Mutating a nanobody against a Flavobacterium haem-binding domain-containing protein

Target sequence, possibly one domain of the protein: MTRKLKKIALVFFLMFVAIQFYQPKQNVSSSFDIGKNFANNYKVPPKILNSLQKACYDCHSNTTKYLWYDYIQPARLFVESHIKNGKEELNFNEFATYSNRKQQSKLEAISREIKSGTMPLSSYTQLHQDAILDETQKQEIISWIEQTINKE

Starting nanobody: EVQLVESGGGLVQPGGSLRLSCAASGVIPSNNIMGWFRQAPGKGREFVATHQYLNGEYRTNYADSVKGRFTISRDNAGNSVYLQMNSLRAEDTAVYYCLFLQFLGTGLQGYRDYWGQGTQVTVSS

Computed backbone of the complex, before any changes:
Amino acid sequence: MTRKLKKIALVFFLMFVAIQFYQPKQNVSSSFDIGKNFANNYKVPPKILNSLQKACYDCHSNTTKYLWYDYIQPARLFVESHIKNGKEELNFNEFATYSNRKQQSKLEAISREIKSGTMPLSSYTQLHQDAILDETQKQEIISWIEQTINKE
Amino acid sequence: EVQLVESGGGLVQPGGSLRLSCAASGVIPSNNIMGWFRQAPGKGREFVATHQYLNGEYRTNYADSVKGRFTISRDNAGNSVYLQMNSLRAEDTAVYYCLFLQFLGTGLQGYRDYWGQGTQVTVSS
Repeated sequence: MTRKLKKIALVFFLMFVAIQFYQPKQNVSSSFDIGKNFANNYKVPPKILNSLQKACYDCHSNTTKYLWYDYIQPARLFVESHIKNGKEELNFNEFATYSNRKQQSKLEAISREIKSGTMPLSSYTQLHQDAILDETQKQEIISWIEQTINKE
Repeated sequence: EVQLVESGGGLVQPGGSLRLSCAASGVIPSNNIMGWFRQAPGKGREFVATHQYLNGEYRTNYADSVKGRFTISRDNAGNSVYLQMNSLRAEDTAVYYCLFLQFLGTGLQGYRDYWGQGTQVTVSS
């Protein structure tokens, strides 16, 4: 019994050590295309921009702010998966490359996901407390988006 | 807080030239982008040109619609940006806004942008 538990613990430890060698490419950029960037094409108010950057840009932009625990597997793999999926769904640095119809749809999706509390993901905010939106921040973002959509 | 003052707009004949200026005050040295957007009546804001200072390198970018006609430059102190607009056309008529974008950290994620009040450029016969 005790020897069996020691063998199981050793296998788990060796697997844990082994996965630390897998480090996928980081999401960082050395360039910035202002013509494609969401904030500059939509004249996003500074308060709204700050809230979006803190809550969304780690997974929805070309540059992520990594914390020390973002380098430890399996969290590392989980973080990179969310970044990849998030950028494929919505990339704020590439927003102006979307068609006008797609841009409208993405604005509506941002509002809906914030209203429902689906975004930011709770798994993300457990590790990134500054990404949590309070009710005032949520209403400010939602109101600005609705105003922006209705002008079109 | 960074403040931007545009100047140099006006009325000009097609084929004419104008030079826009934008001066920034209160700027702290950092990775930054200065440039111009424009907005025609009833249209969204459109990228025109940028002059970037990122990680010790300067780069310029232009919208396809203005390449070869517009030239962006920046003074040596980096506090002012200029847009030389040549061979102006009626479709260049817009309010031109100066942009200053300053990154908050060492990465290119967090930034603040600052906009000027706008200067009217009208190309009409």

The site on the target includes a loop from Ser29 to Phe32, helical residues such as Ile34, Asn40, Gln53, Tyr57 and Asp58, and a loop bearing Thr63 and Lys65. Every structure and binding verdict here comes from computation, not measurement. Numbering is sequential along each chain and follows no antibody scheme. Each mutant is made from, and compared with, the incumbent, meaning the best nanobody so far.

1. How does the CDR3 mutant L101V, L108P, Q109Y compare with the incumbent? It probably performs far worse. The binder's Gln109 hydrogen-bonds to target Asp58 and the Thr63 backbone, bonds that tyrosine may be unable to reproduce, while proline could distort the loop. No reliable pose emerges to confirm either idea.

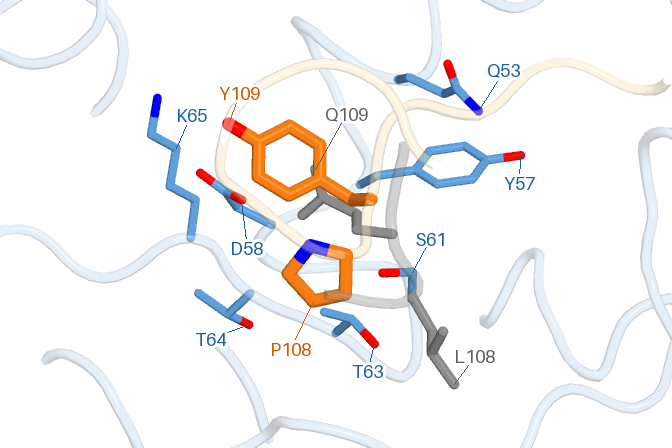
Q109Y and L108P near target Asp58 and Thr63, with old side chains gray, new ones orange and target residues blue. Only one of the repeated predictions is pictured each time, with dashes for its possible hydrogen bonds; the text goes by what most predictions agree on, which may be fewer bonds.

2. How do L54M in CDR2 and Q109E and G110E in CDR3 affect the favourability of binding? It is predicted to fall. Glu109 still touches target Thr63 but loses both hydrogen bonds and the packing against Tyr57 and Lys65, plausibly because a carboxylate cannot donate hydrogen bonds and repels Asp58. The binder's Glu110 only grazes the target, and Met54 makes no lasting contact.

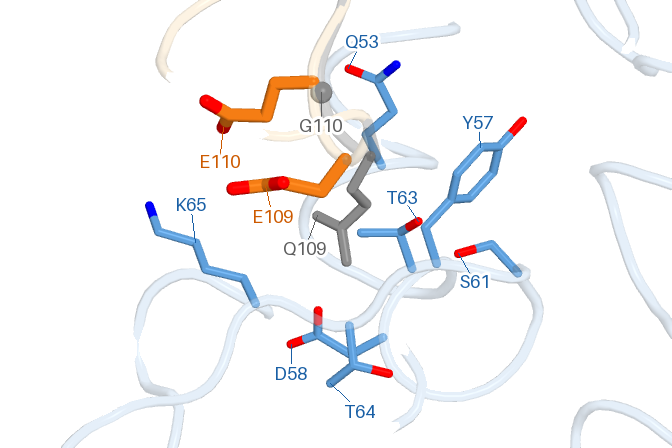
Q109E and G110E beside target Asp58, Thr63 and Lys65.

3. Is the CDR3 mutant L99M, L101N, Y111F a better binder? No, it is predicted to be far poorer, with no dependable pose. Asparagine puts a polar group where leucine meets target Phe32 and Ile34, and phenylalanine lacks the hydroxyl of Tyr111, a residue that hydrogen-bonds to target Asn37. Either could hurt.

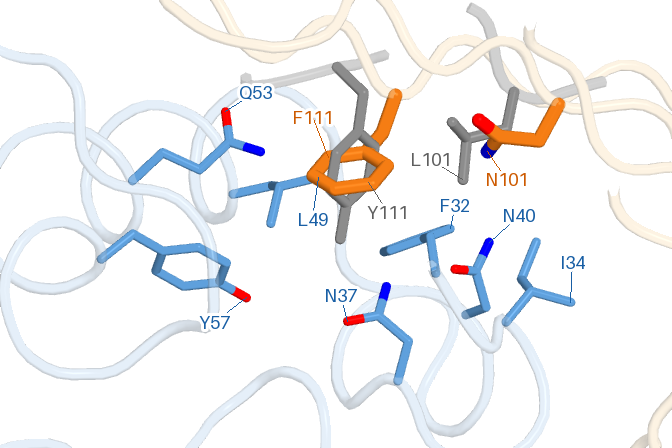
Y111F and L101N with target Phe32, Ile34 and Asn37.

4. Would L99I, L108R and Y111W in CDR3 make the complex more or less stable? Much less stable, by prediction, and its geometry is uncertain. The binder's Leu99 rests against target Ile34, and its Leu108 against target Ser30 and Ser31. Altered branching and a long, charged arginine may fit these places badly.

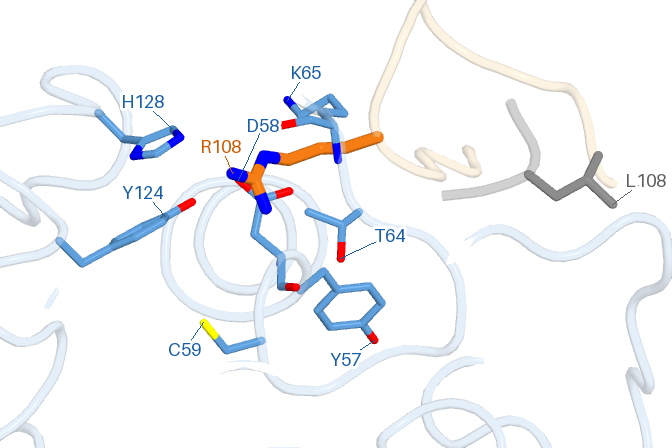
L108R laid onto the incumbent's pose, with target Asp58, Thr64 and Lys65.

5. How does the nanobody fare with Q52A in CDR2 and L101F and Y111W in CDR3? It probably falls far short of the incumbent. Alanine cannot keep Gln52's hydrogen bond to the backbone of target Phe32, and the larger rings might crowd that same residue, though no trustworthy pose shows this.

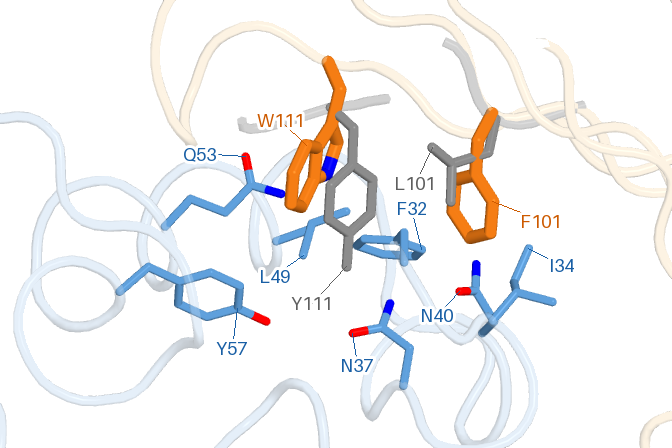
Y111W and L101F overlaid on the incumbent's pose, near target Phe32 and Ile34.

6. Does binding become more favourable with Q52L and N55G in CDR2 and Y111H in CDR3? Its predicted favourability drops sharply, and the pose is unresolved. The binder's Asn55 has no steady contact to lose, so the likelier costs are Gln52's hydrogen bond and Tyr111's packing against target Phe32, Ala39 and Leu49.

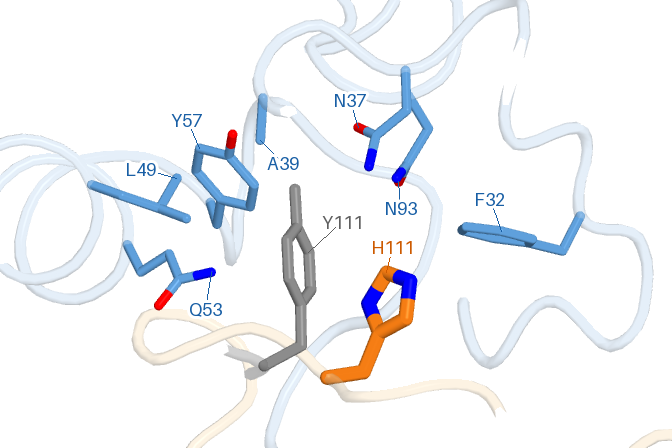
Y111H among target Phe32, Asn37, Ala39 and Leu49.

7. Do R59Q in CDR2 and L108T and Y111M in CDR3 make a better binder? No, a far poorer one is predicted, without a convincing pose. The binder's Arg59 merely brushes target Ser31, so suspicion falls on shortening Leu108 and removing the ring and hydroxyl of Tyr111.

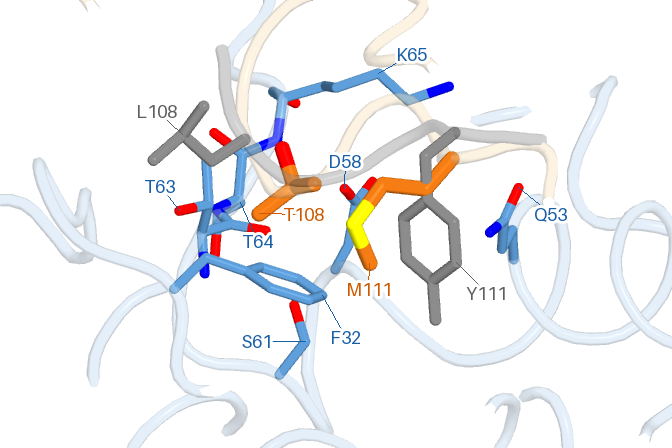
L108T and Y111M placed on the incumbent's pose, with target Phe32, Gln53 and Thr63.

8. What happens to the complex's stability with L108Q, Q109W and G110T in CDR3? It is expected to fall steeply. Tryptophan may be too bulky for Gln109's place among target Tyr57, Thr63 and Lys65, and losing glycine may restrict the loop. The new contacts cannot be modelled reliably.

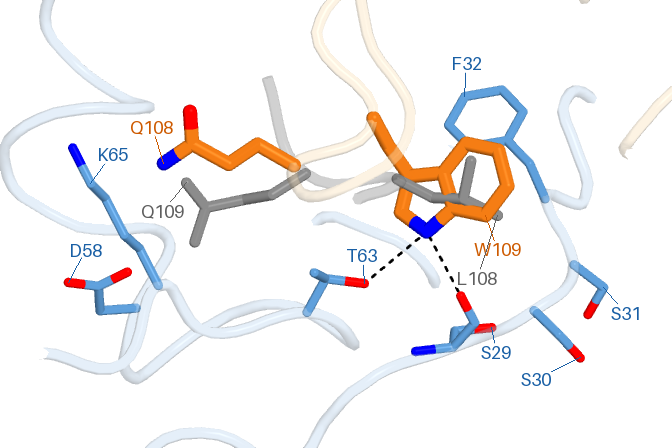
Q109W and L108Q near target Ser30, Asp58 and Thr63.

9. How does a mutant with L54K in CDR2 and L108I and Y111T in CDR3 measure up? It probably trails the incumbent badly, and no clear pose forms. The binder's Leu54 is peripheral and isoleucine stays hydrophobic, but threonine seems too short to span target Phe32, Asn37 and Leu49 as tyrosine does.

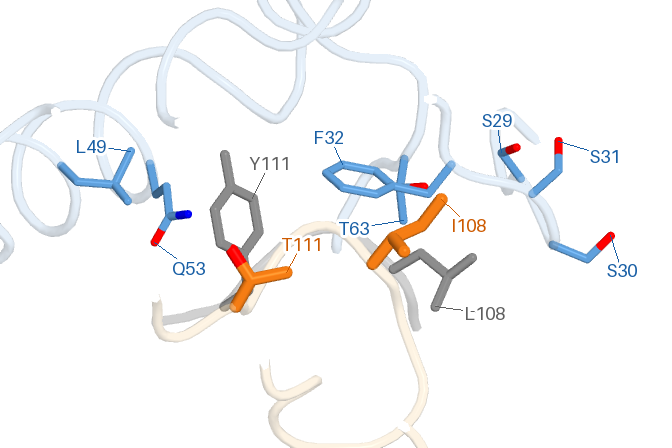
L108I and Y111T with target Ser30, Phe32 and Leu49.

10. Which way do F103Y, Q109Y and Y111G in CDR3 move the favourability of binding? Far downward, in the prediction. The binder loses Tyr111's whole side chain and Gln109's amide, and adds a hydroxyl to a ring that contacts target Phe32. With no credible pose, their shares of the loss are unknown.

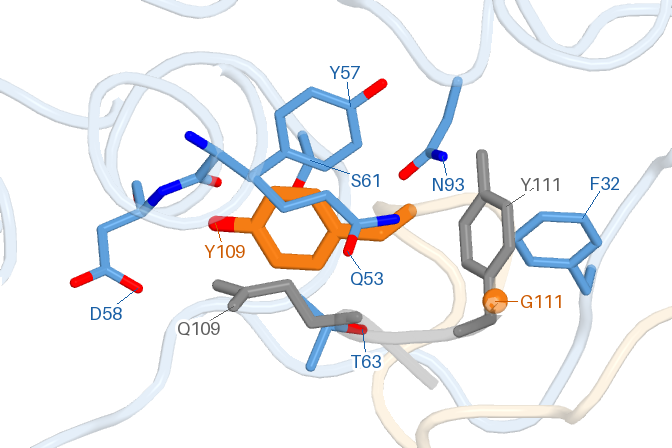
Q109Y and Y111G set on the incumbent's pose, near target Phe32, Tyr57 and Asp58.

11. Is the nanobody better with L54W in CDR2 and L101Q and Q109K in CDR3? No, it is predicted to bind far more weakly, in no settled orientation. Glutamine may suit hydrophobic target Phe32 and Ile34 poorly. Lysine could attract target Asp58, but it replaces a hydrogen-bonded amide and may repel target Lys65.

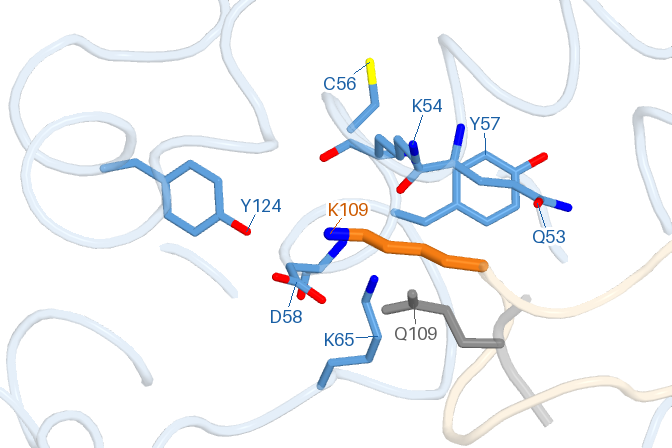
Q109K laid onto the incumbent's pose, beside target Tyr57, Asp58 and Lys65.

12. Would the complex be more or less stable with I33L in CDR1 and L99I and L101M in CDR3? Far less stable, as modelled. The original residues together cover target Phe32 and Ile34. All the replacements are hydrophobic too, so shape may matter, but there is no reliable pose to explain so large a loss.

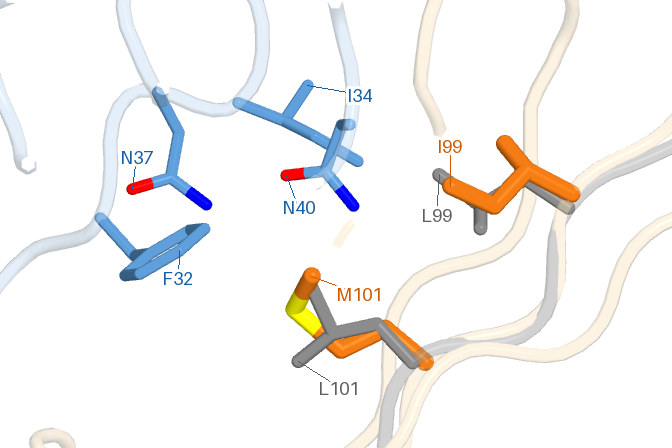
L101M and L99I next to target Phe32 and Ile34.

13. How do Q52I in CDR2 and F103N and L108Y in CDR3 perform against the incumbent? Probably far worse, with the pose left undefined. Target Phe32 stands to lose both its backbone hydrogen bond with the binder's Gln52 and its aromatic partner, Phe103, which may account for the decline.

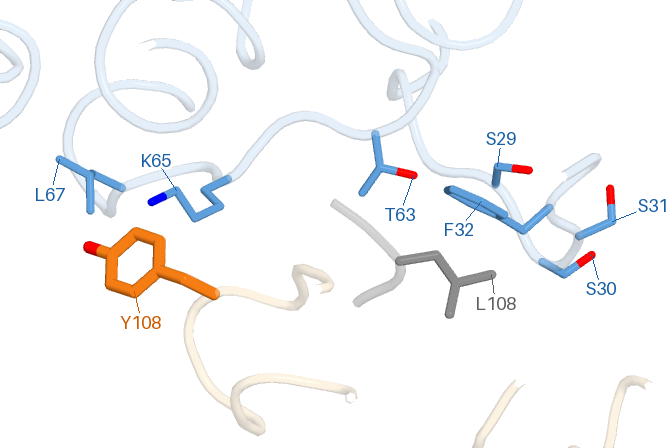
L108Y overlaid on the incumbent's pose, near target Ser30, Ser31 and Phe32.

14. How does the favourability of binding respond to Q52E and N55F in CDR2 and G110D in CDR3? It is predicted to rise, and this mutant becomes the incumbent. Where glycine only skims target Gln53, Asp110 forms a salt bridge with target Lys65. The binder's Phe55 gains contact with target Ser30, and its Arg112 hydrogen-bonds to target Asn50 and Gln53. Together these seem to outweigh the hydrogen bond lost at position 52.

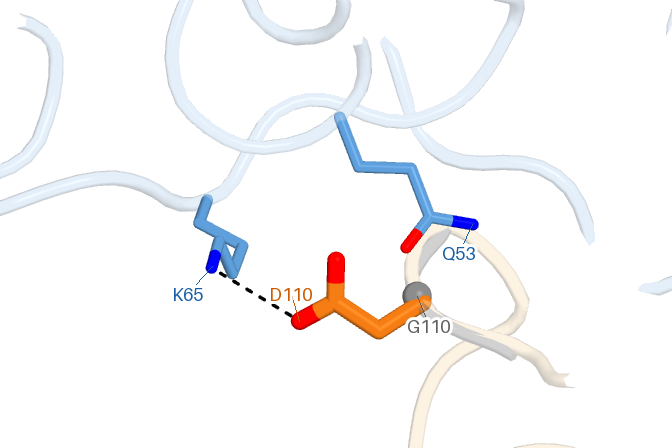
G110D with target Gln53 and Lys65.

15. Do F103Y, D110N and Y111H in CDR3 improve on this incumbent? No, predicted binding is far poorer and the pose doubtful. Neutral asparagine cannot keep the salt bridge to target Lys65, and histidine offers less packing surface than Tyr111. Both may contribute.

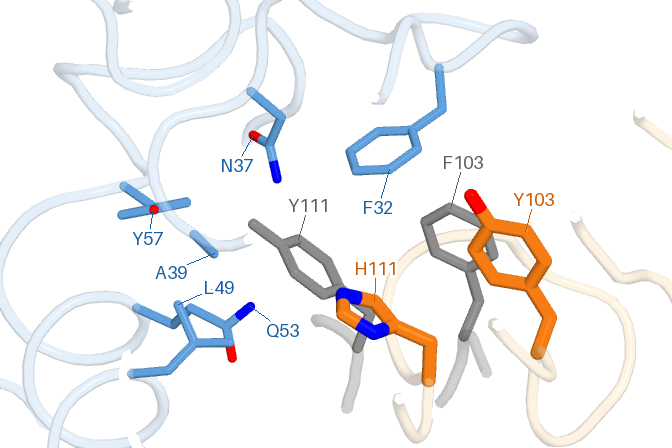
Y111H and F103Y near target Phe32, Asn37 and Leu49.

16. Would D110E, Y111L and R112D in CDR3 stabilise or destabilise the complex? They are predicted to destabilise it greatly, leaving no firm pose. Glutamate keeps the charge but alters its reach, leucine lacks tyrosine's ring and hydroxyl, and aspartate is unlikely to preserve Arg112's bonds to target Asn50 and Gln53.

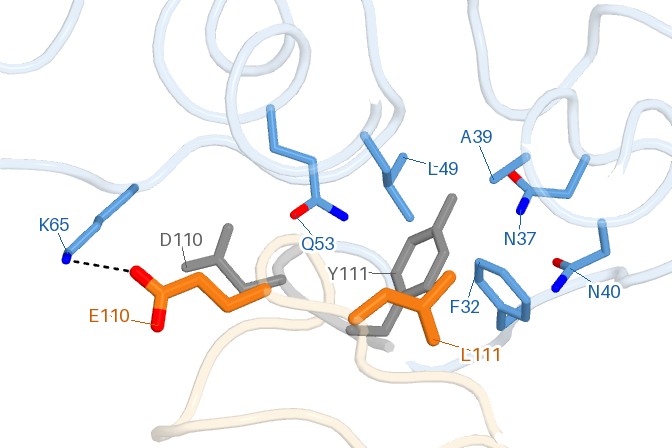
Y111L and D110E with target Phe32, Gln53 and Lys65.

17. How does the CDR3 mutant L101V, L104P, D113W compare with the incumbent? It probably outperforms it, and takes its place. The binder's Asp113 hydrogen-bonds to target Asn40, whereas Trp113 spreads across Phe32, Ile34, Asn37, Ala39 and Asn40, a likely though unisolated source of the gain. Val101 keeps leucine's partners, and Pro104 makes no steady contact. Elsewhere, the binder's Tyr111 gains a hydrogen bond to target Tyr57, while framework Arg45 and Phe47 lose packing.

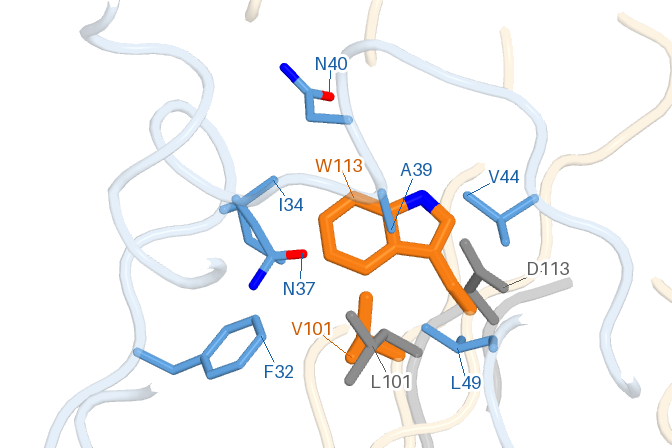
D113W and L101V among target Phe32, Ile34, Asn37 and Asn40.

18. What do F55W in CDR2 and F103W and W113D in CDR3 do to the favourability of binding? It is computed to drop sharply, with no secure pose. Restoring aspartate gives up Trp113's broad packing. Earlier incumbents tolerate Asp113, however, so bulkier rings beside target Ser30 and Phe32 may share the blame.

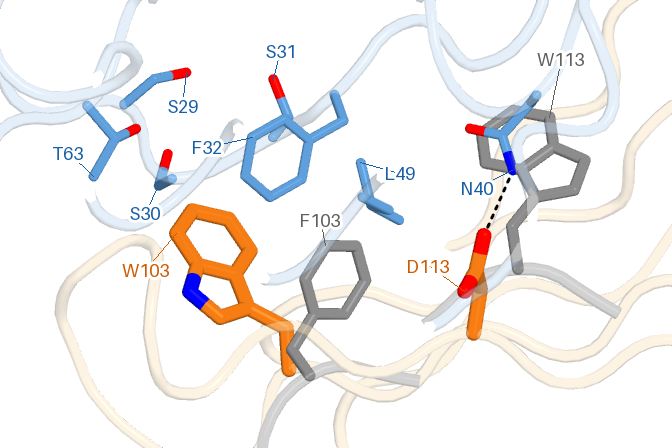
W113D and F103W near target Phe32 and Asn40.

The best design overall is mutant 17, which carries Q52E, N55F, L101V, L104P, G110D and D113W. It is predicted to bind far better than the start, through a confidently modelled interface.

Final nanobody: EVQLVESGGGLVQPGGSLRLSCAASGVIPSNNIMGWFRQAPGKGREFVATHEYLFGEYRTNYADSVKGRFTISRDNAGNSVYLQMNSLRAEDTAVYYCLFVQFPGTGLQDYRWYWGQGTQVTVSS

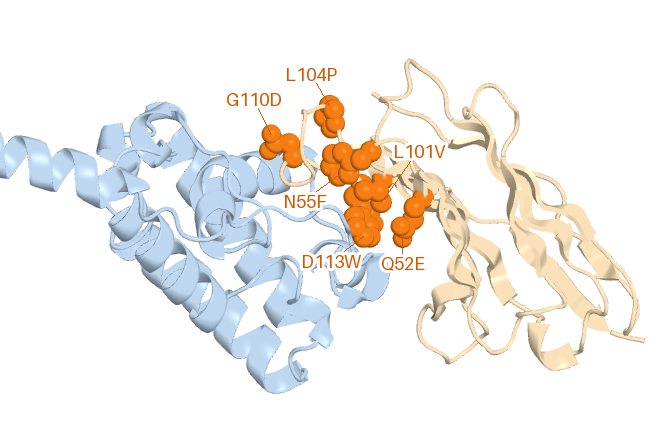
The final complex, with the target pale blue, the binder pale orange and side chains that differ from the start as orange spheres.

What does this target want from a binder? The predictions favour hydrophobic cover over target Phe32 and Ile34, supplied by the binder's Ile33, Phe37, Leu99, Val101, Phe103 and a broad tryptophan at 113. The binder's Phe55 and Leu108 extend that cover to target Ser30. For the polar part of the site, they favour an amide at 109 for target Asp58 and Thr63, aspartate at 110 for target Lys65, and tyrosine at 111 to both pack and hydrogen-bond.

They disfavour every mutant that replaces the binder's Leu108, Gln109 or Tyr111, or puts a polar residue at 101. Because the mutations always come in groups, these are cautions rather than verdicts on single residues: L101V appears in both a far worse mutant and the best design.